Designing a three-helix minibinder against a Streptomyces UTRA domain

The target is a UTRA domain-containing protein from Streptomyces, and its sequence is: MRALTQDIAIEDNAPYYLLEVTRQPGQKDEITEDVMSGAAVREAIVLELAVGTGEIEQNDPSEVVVRWTHRGQTTRSCTYSKVC
The starting binder is a minibinder of 93 residues, with the sequence: SEAERAALEEVRRELLPLYGEAARRLRAGEEDPEDVLHDFLERLRRAKRDVLRRYRGRMSEEDLDRAKTEAFRIYGVVAMAALRLHRELEAAA

Predicted structure:
């Protein structure tokens, strides 16, 4: 929260659906799905942005998208969609 | 809960060797540290996820959500240790 003071639009008390796409050179993308509370999503985003090169690409109450890059290429995209 | 505690202990047990491997690779200086750290972070995320998946159905949804949050905190501590080591090695060069 200190260095990442951007207001993340996640609603702490709502459930979120995670769709994570990880790109692997020369292979099909790896897709991971999960359900998390908004509070858990917020903390995960804050921590992952603090340790990596991620950027918030979309920041809406219904959907937050975070994208990571390495060597100028997107390596990972996480979409957090509010379930209700 | 006992399942929540067990899962988090397993997360710690799985993530520490990954830090050891990353540290060894960074100290060896034979690879681009940006590539080492990228690979390391990917492995950390997967290991954390895989442990928690093994515990799905063994705790309540509330306990599982709490375990996910704490597992991310453990991931963060381990990840920051590697970033700090990298910065120290660069400063020494």
């Amino acid at each position: 929260m200190r260095a990442l003071t951007q207001d993340i639009a996640i609603e702490d008390n709502a459930p979120y659906y995670l769709l994570e796409v990880t790109r692997q050179p020369g292979q099909k993308d790896e897709i991971t799905e999960d359900v998390m509370s908004g509070a858990a999503v917020r903390e995960a985003i804050v921590l992952e942005l603090a340790v990596g090169t991620g950027e918030i690409e979309q920041n809406d109450p219904s959907e937050v998208v975070v994208r990571w890059t390495h060597r100028g290429q997107t390596t990972r995209s996480c979409t957090y969609s509010k379930v209700c | 809960s006992e399942a929540e505690r067990a899962a988090l202990e397993e997360v710690r047990r799985e993530l520490l060797p990954l830090y050891g491997e990353a540290a060894r690779r960074l100290r060896a200086g034979e690879e681009d540290p940006e590539d080492v750290l990228h690979d390391f972070l990917e492995r950390l995320r997967r290991a954390k996820r895989d442990v928690l998946r093994r515990y799905r159905g063994r705790m309540s949804e509330e306990d599982l959500d709490r375990a996910k949050t704490e597992a991310f905190r453990i991931y963060g501590v381990v990840a920051m240790a590697a970033l700090r080591l990298h910065r120290e090695l660069e400063a020494a060069a």

Everything here, the structures as well as the verdicts on binding, comes from a structure prediction model; no assay has measured any of it.

The site on the target has three characters. Its strands carry acidic residues, among them Glu20, Glu30 and Asp34. Its helices offer a mostly greasy strip, Ala39, Ala40, Ala44, Leu47 and Val51, flanked by the acids Glu43 and Glu48. A smaller basic patch holds His70, Arg71 and Arg76. The starting binder meets these with two helices. On helix 2, Asp35 pairs with the target's Arg71, His38 packs against His70 and Thr75, and Arg46 and Arg49 form salt bridges with Glu30. On helix 3, Asp65 hydrogen-bonds to Ser37, Lys68 pairs with Asp34, and Phe72, Tyr75, Ala79, Met80 and Leu83 lie along the greasy strip.

The first design has two mutations, tyrosine in place of Arg46 on helix 2 and asparagine in place of Asp65 on helix 3. It is predicted to bind more weakly than the start, which remains the best design so far. Arg46 makes a salt bridge with the target's Glu30; Tyr46 has only hydrogen bonds, to Gln24 and Glu30. Asp65 hydrogen-bonds to Ser37, and Asn65 holds no lasting contact. Losing a positive charge beside an acid may be part of the cost, but the two mutations can't be separated here.

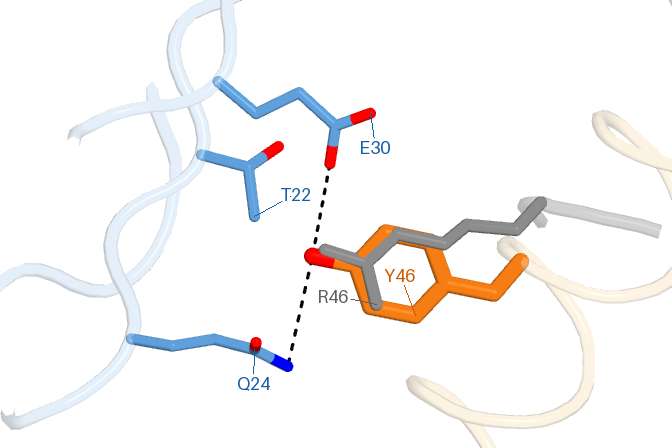
Tyrosine in place of Arg46 on the binder, near the target's Thr22, Gln24 and Glu30, with the old side chain gray, the new one orange and the target's residues blue. Dashes in these pictures mark polar contacts in a single prediction; the description keeps to bonds found in a majority of the models.

Next comes glutamine in place of Arg49, also on helix 2. The mutation is expected to hurt binding, and the best design so far is unchanged. Arg49 forms a salt bridge with the target's Glu30 and a hydrogen bond to Thr32, whereas Gln49 only grazes Glu20. Glutamine is polar but uncharged, so it probably can't replace the arginine's attraction to these acids. The binder's Asp65 also loses its hydrogen bonds to Ser37.

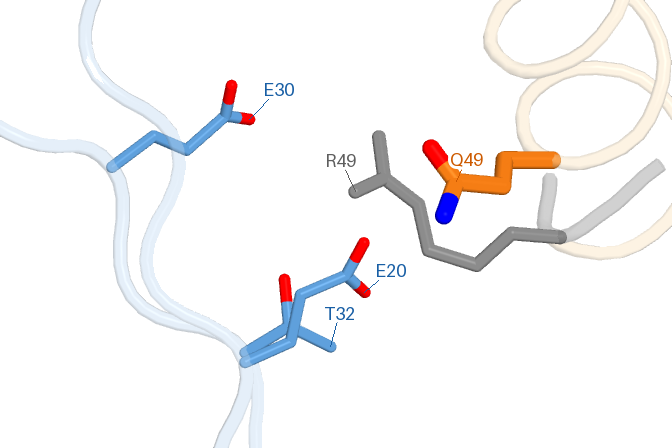
Glutamine in place of Arg49 on the binder, near the target's Glu20, Glu30 and Thr32.

The same position then takes asparagine in place of Arg49. Binding is again predicted to be weaker, and the start stays in front. As with glutamine, the salt bridge to the target's Glu30 and the hydrogen bond to Thr32 disappear, leaving a light touch on Glu20. Asparagine is shorter as well as uncharged, and the likely reason is the same: an acidic spot has lost its positive partner.

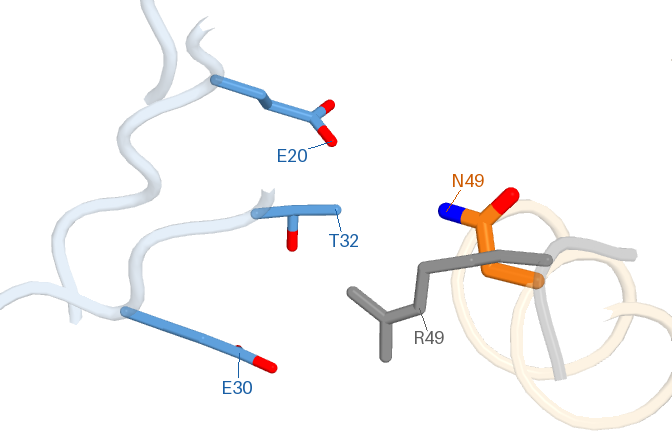
Asparagine in place of Arg49 on the binder, near the target's Glu20, Glu30 and Thr32.

Two mutations on helix 3 follow, glutamate in place of Phe72 and leucine in place of Gly76. This design is predicted to bind more tightly than the start, and both mutations are carried forward. Phe72 packs on the target's Ala44 and Glu48; Glu72 still does, though its charge now sits near the like charge of Glu48. Gly76 hardly meets Val51, while Leu76 packs on Leu47. The added greasy contact plausibly helps, but no design tests either mutation alone.

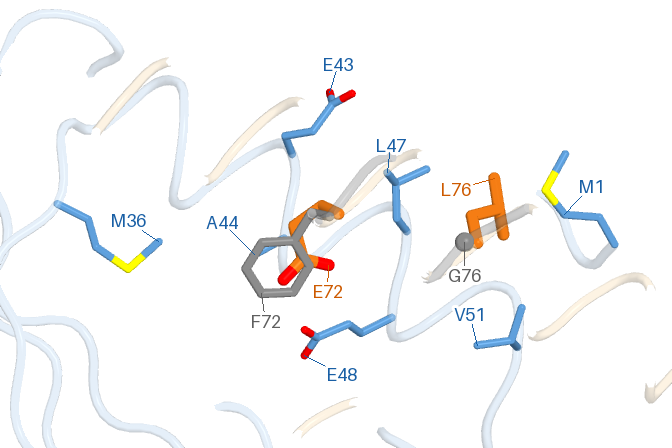
Glutamate in place of Phe72 and leucine in place of Gly76 on the binder, near the target's Met1, Met36, Glu43, Ala44, Leu47, Glu48 and Val51.

On this new best design so far, proline replaces Lys48 on helix 2 and glycine replaces Asp65 on helix 3. The pair is predicted to diminish binding greatly, and neither is kept. Lys48 has little contact to lose, but Asp65 gives up its hydrogen bonds to the target's Ser37, and Gly65 has no side chain to replace them. Salt bridges from Arg49, Arg56 and Lys68 go too. Proline tends to disrupt helices, which may add to the damage; the shares are unknown.

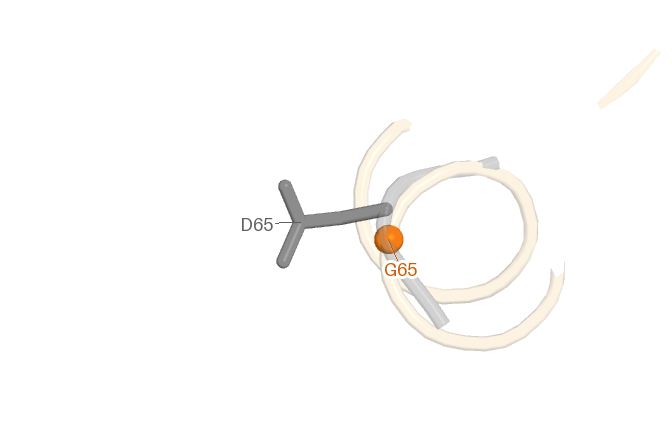
Glycine in place of Asp65 on the binder, with the old binder laid onto the new pose and no target residue close enough to be drawn.

Another design puts asparagine in place of Arg45 and glutamate in place of Arg46. It is predicted to bind far more weakly, so the best design so far stands. Arg45 has a salt bridge with the target's Glu20 and a hydrogen bond to Thr22, although it also lies near the like charge of Arg76. Arg46 pairs with Glu30. With both arginines gone, the model can't place the new side chains with confidence. Putting a negative charge where Glu30 waits probably repels, though the loss at position 45 is mixed in.

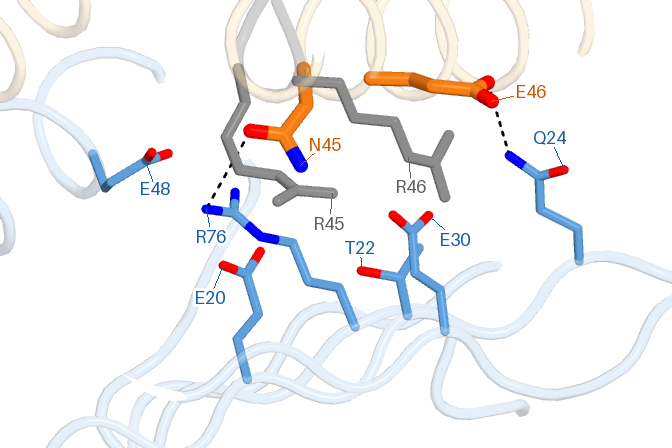
Asparagine in place of Arg45 and glutamate in place of Arg46 on the binder, near the target's Glu20, Thr22, Gln24, Glu30, Glu48 and Arg76.

Phenylalanine in place of His38, in the middle of helix 2, is a single mutation. It is predicted to weaken binding severely and is dropped. The listed contacts at this position hardly change, since both side chains pack on the target's His70 and Thr75. Phenylalanine lacks the polar ring nitrogens of histidine, which may matter in this polar corner, but the contacts don't settle it. Elsewhere, Asp65 no longer packs on Ser37, nor Met80 on Met1.

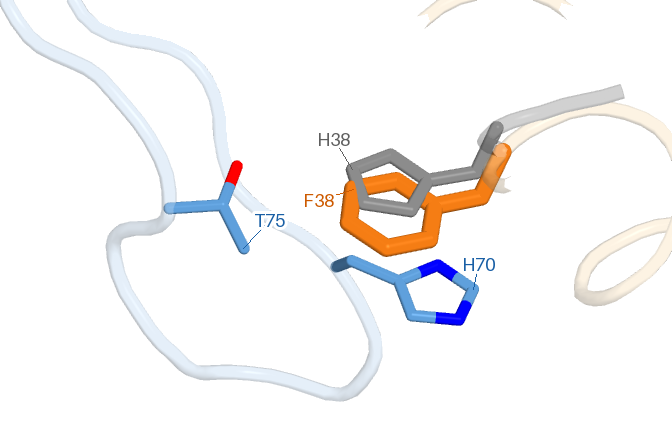
Phenylalanine in place of His38 on the binder, near the target's His70 and Thr75.

The next design makes two conservative swaps, glutamate in place of Asp32 in the loop before helix 2 and arginine in place of Lys68 on helix 3. Each keeps its charge, yet binding is predicted to be weaker, and both are left behind. Asp32 has a salt bridge with the target's Arg71 that Glu32 nearly loses, although the binder's Glu34 gains one there. Arg68 keeps the lysine's contacts with Asp34 and Val35 and adds packing on Met36. The contacts thus give no clear reason for the decline.

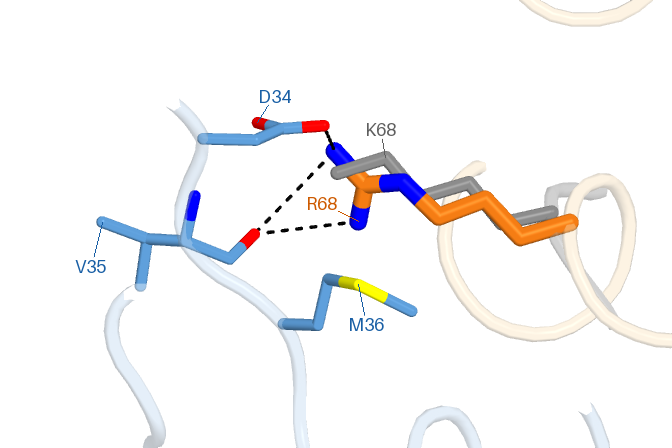
Arginine in place of Lys68 on the binder, near the target's Asp34, Val35 and Met36.

Arginine in place of Leu41, on helix 2, is tested alone. A large loss of binding is predicted, and the best design so far keeps its leucine. Leu41 only brushes the target's Val51, and Arg41 packs on it more fully, so the local contact doesn't explain the result. The losses lie on helix 3, where Lys68 drops its hydrogen bond to the backbone of Val35 and Asp65 and Glu72 lose packing. Placing a charge beside a greasy residue may be unfavorable, but that is only a guess.

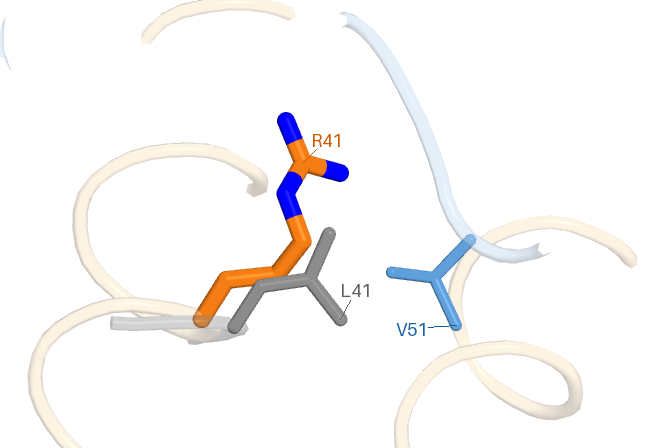
Arginine in place of Leu41 on the binder, near the target's Val51.

Serine in place of Asp65 now tests that position by itself. The mutation is expected to hurt badly and isn't adopted. Asp65 hydrogen-bonds to both the side chain and the backbone of the target's Ser37, and Ser65 has no steady contact with the target. Serine is polar but smaller, so it probably falls short. Lys68 and Tyr75 each lose a contact as well.

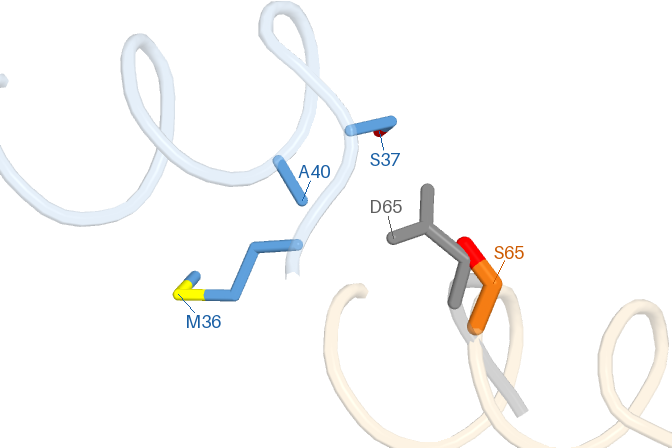
Serine in place of Asp65 on the binder, near the target's Met36, Ser37 and Ala40.

Histidine in place of Arg46 and phenylalanine in place of Glu72 come together in the next design, the second restoring the starting residue. Predicted binding falls sharply, and the best design so far keeps Arg46 and Glu72. The arginine's salt bridge with the target's Glu30 and the glutamate's packing on Ala44 and Glu48 are both replaced by side chains whose positions are uncertain. Histidine is a weaker positive partner than arginine, a likely handicap next to Glu30, but the blame can't be divided.

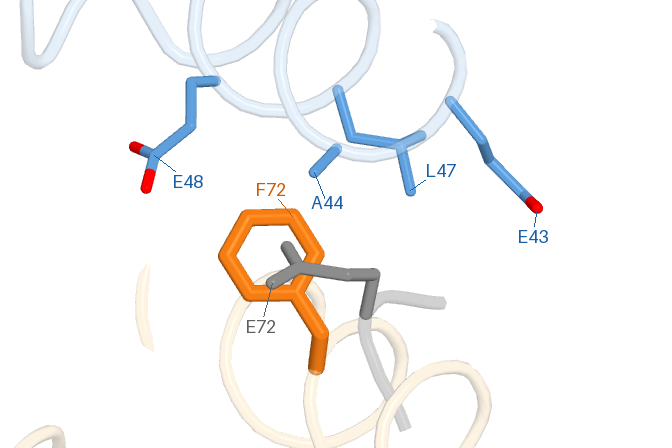
Phenylalanine in place of Glu72 on the binder, near the target's Glu43, Ala44, Leu47 and Glu48.

Helix 3 then receives isoleucine in place of Thr69 and lysine in place of Arg73. Together they are predicted to boost binding, and both join the best design so far. Thr69 packs on the target's Glu43 alone, while Ile69 reaches Ala39 and Ala40 too. In exchange, Lys73 gives up the arginine's salt bridge with Glu43, and Leu76 loses its packing on Leu47. A larger greasy side chain against two alanines is a reasonable explanation, though the mutations aren't isolated.

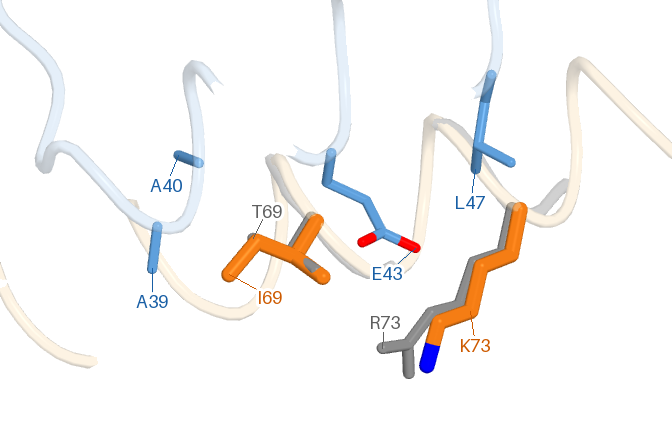
Isoleucine in place of Thr69 and lysine in place of Arg73 on the binder, near the target's Ala39, Ala40, Glu43 and Leu47.

The following design has tyrosine in place of Glu42 on helix 2 and proline in place of Ala79 on helix 3. Far weaker binding is predicted, and neither is carried on. Tyr42 actually gains contacts, packing on the target's Thr22, Gln24 and Glu30 and hydrogen-bonding to Glu30. Pro79, however, loses the alanine's packing on Val51, and salt bridges from Lys48 and Arg49 vanish. Proline's poor fit within a helix is a plausible cause, not an isolated one.

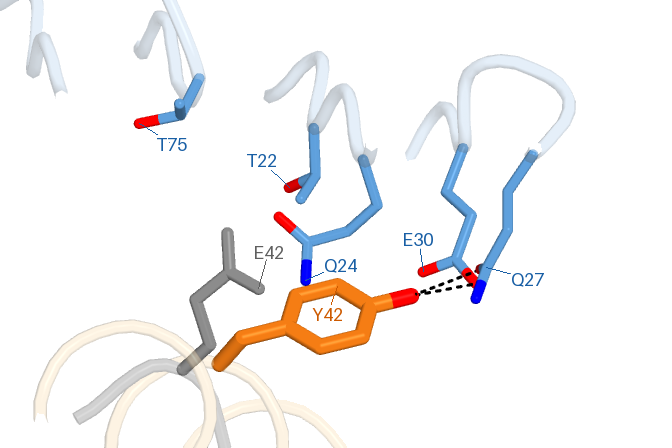
Tyrosine in place of Glu42 on the binder, near the target's Thr22, Gln24, Gln27, Glu30 and Thr75.

Tyrosine in place of Lys48 is next, paired with histidine in place of Asp65. The design is predicted to bind much more weakly, and the best design so far is untouched. Lys48 loses its salt bridge with the target's Glu48, for which uncharged Tyr48 offers nothing. His65 packs on Ala40 instead of hydrogen-bonding to Ser37. Salt bridges from Arg49 and Arg56 also disappear. Losing a charge partner and a hydrogen bond together probably costs binding, in unknown proportions.

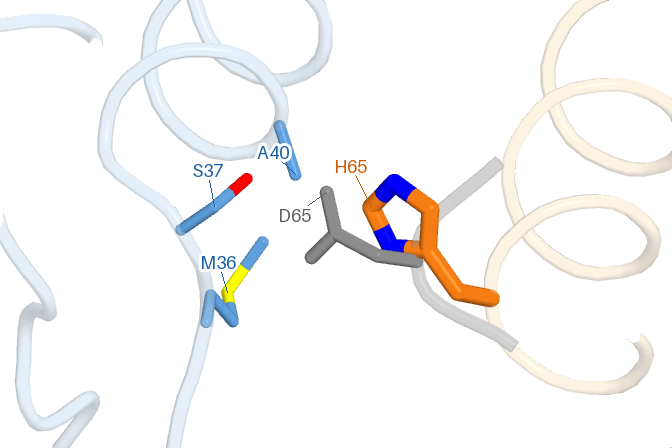
Histidine in place of Asp65 on the binder, near the target's Met36, Ser37 and Ala40.

Toward the end of helix 3, glutamine replaces Met80 and methionine replaces Leu83. Binding is predicted to drop steeply, and both mutations are discarded. Met80 packs on the target's Val51; Gln80 only skims Ala50. Met83 still packs on Val51, as Leu83 does. A polar side chain probably suits this greasy surface poorly, but the two mutations arrive together.

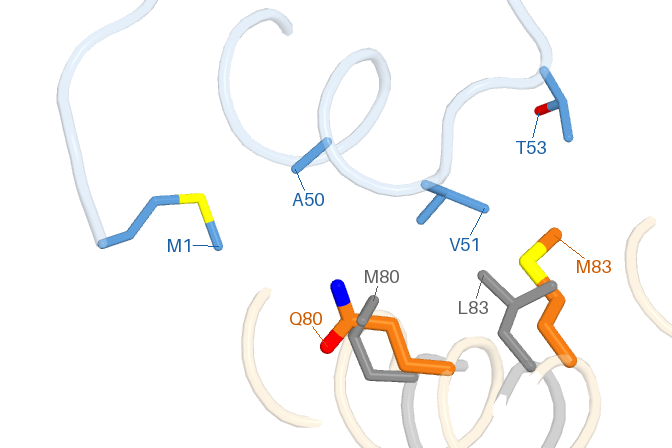
Glutamine in place of Met80 and methionine in place of Leu83 on the binder, near the target's Met1, Ala50, Val51 and Thr53.

Asparagine in place of Asp65 now returns as a single mutation. This time it is predicted to bind more tightly, and Asn65 becomes part of the best design so far. Asp65 hydrogen-bonds to the side chain and backbone of the target's Ser37; Asn65 keeps the backbone bond and the packing. The contact list, with one bond fewer, doesn't explain the gain. Asparagine does match aspartate closely in size while shedding its charge, which may suit a largely acidic target.

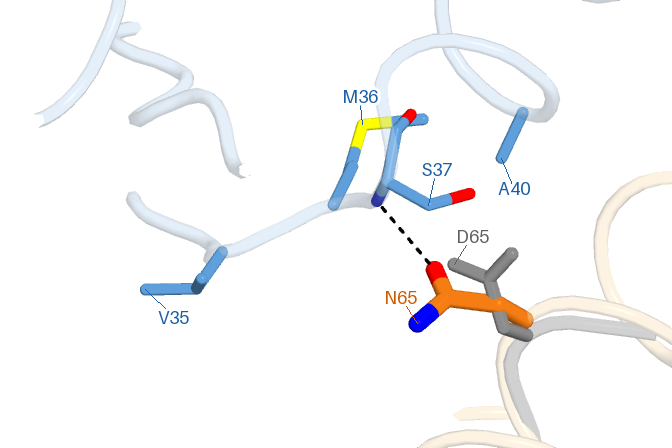
Asparagine in place of Asp65 on the binder, near the target's Val35, Met36, Ser37 and Ala40.

Leucine in place of Lys68 and histidine in place of Ile69 alter two neighbors on helix 3. Predicted binding is far weaker, and the best design so far retains both residues. Lys68 has a salt bridge with the target's Asp34 and a hydrogen bond to the backbone of Val35; Leu68 has no lasting contact. His69 hydrogen-bonds to Glu43 but leaves Ala39 and Ala40. Greasy leucine can't pair with an acid, a likely part of the loss, and Asn65 lets go of Ser37 as well.

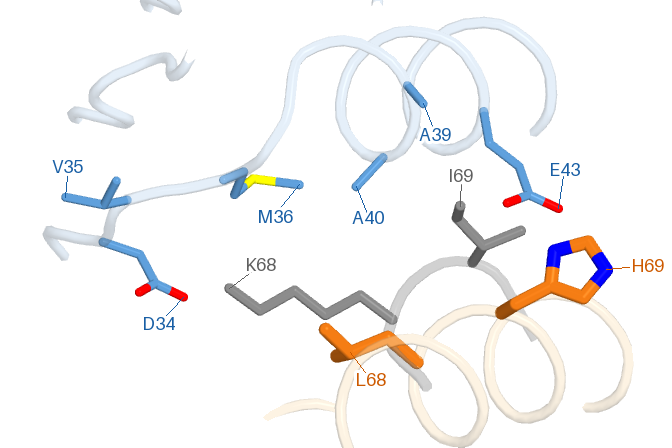
Leucine in place of Lys68 and histidine in place of Ile69 on the binder, near the target's Asp34, Val35, Met36, Ala39, Ala40 and Glu43.

The next design restores arginine in place of Lys73 and again puts methionine in place of Leu83. Binding is predicted to be about the same, so neither is taken up. Lys73 lightly touches the target's Glu43 and Leu47, while Arg73 forms a salt bridge with Glu43. Met83 packs on Val51 just as Leu83 does. The extra salt bridge apparently brings little net benefit in this pairing.

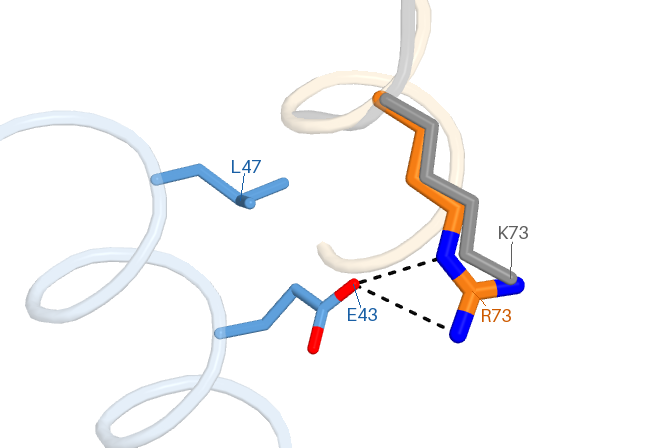
Arginine in place of Lys73 on the binder, near the target's Glu43 and Leu47.

Arginine in place of Leu41 is tried again, now with arginine in place of Lys73. Little change in binding is predicted, and the best design so far stays as it is. Leu41 packs on the target's Val51; Arg41 does too, and adds packing on Gly52 and a hydrogen bond to the backbone of Val51. Arg73 again pairs with Glu43. These gains may offset the cost of a charge near Val51, but the contacts don't show why Arg41 fares better here than it does alone in the earlier background.

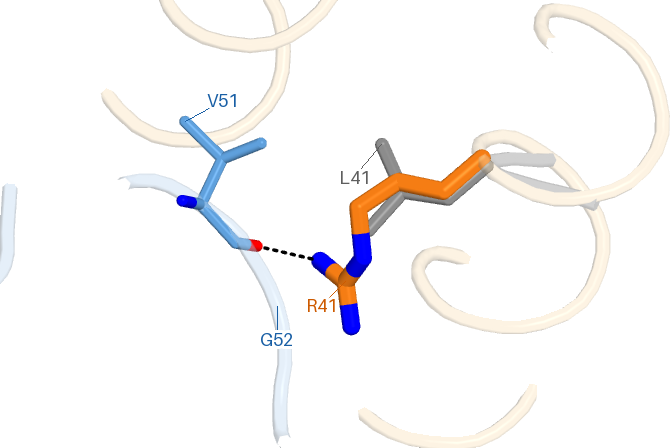
Arginine in place of Leu41 on the binder, near the target's Val51 and Gly52.

The best design overall is therefore the one that gains Asn65. It differs from the start by Asn65, Ile69, Glu72, Lys73 and Leu76, all on helix 3, and is predicted to bind far more tightly than the start, with a confidently modelled interface. Its sequence is: SEAERAALEEVRRELLPLYGEAARRLRAGEEDPEDVLHDFLERLRRAKRDVLRRYRGRMSEEDLNRAKIEAEKIYLVVAMAALRLHRELEAAA

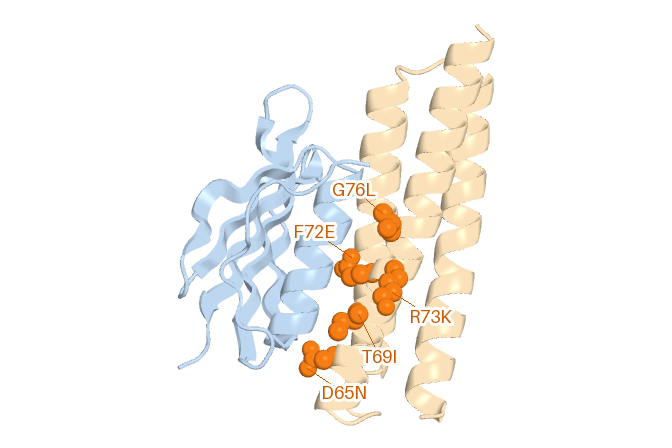
The whole final complex, with the target pale blue, the binder pale orange and the side chains that differ from the start shown as orange spheres.

What the predictions favor for this target is a binder with positive charge on one side and a greasy face on the other. Position 49 gives the clearest lesson: arginine faces Glu20 and Glu30, and both uncharged replacements are predicted to hurt. Arginine at 46 and lysine at 68 also suit nearby acids, though every mutation there comes with another. Position 65 favors asparagine, which holds on to Ser37; serine alone fares far worse, and glycine and histidine do so in company. Position 38 favors histidine over phenylalanine, for reasons the contacts leave open. Along the greasy strip, isoleucine at 69, leucine at 76 and methionine at 80 look suitable, but none is tested alone. Leucine at 83 seems replaceable by methionine, at least beside Arg73. At 41, leucine is the safer choice, since arginine's predicted effect depends on its surroundings, and at 73 lysine and arginine look nearly interchangeable. What to avoid is removing positive charge that faces the target's acids, and, more tentatively, placing proline within the helices or polar side chains against Val51.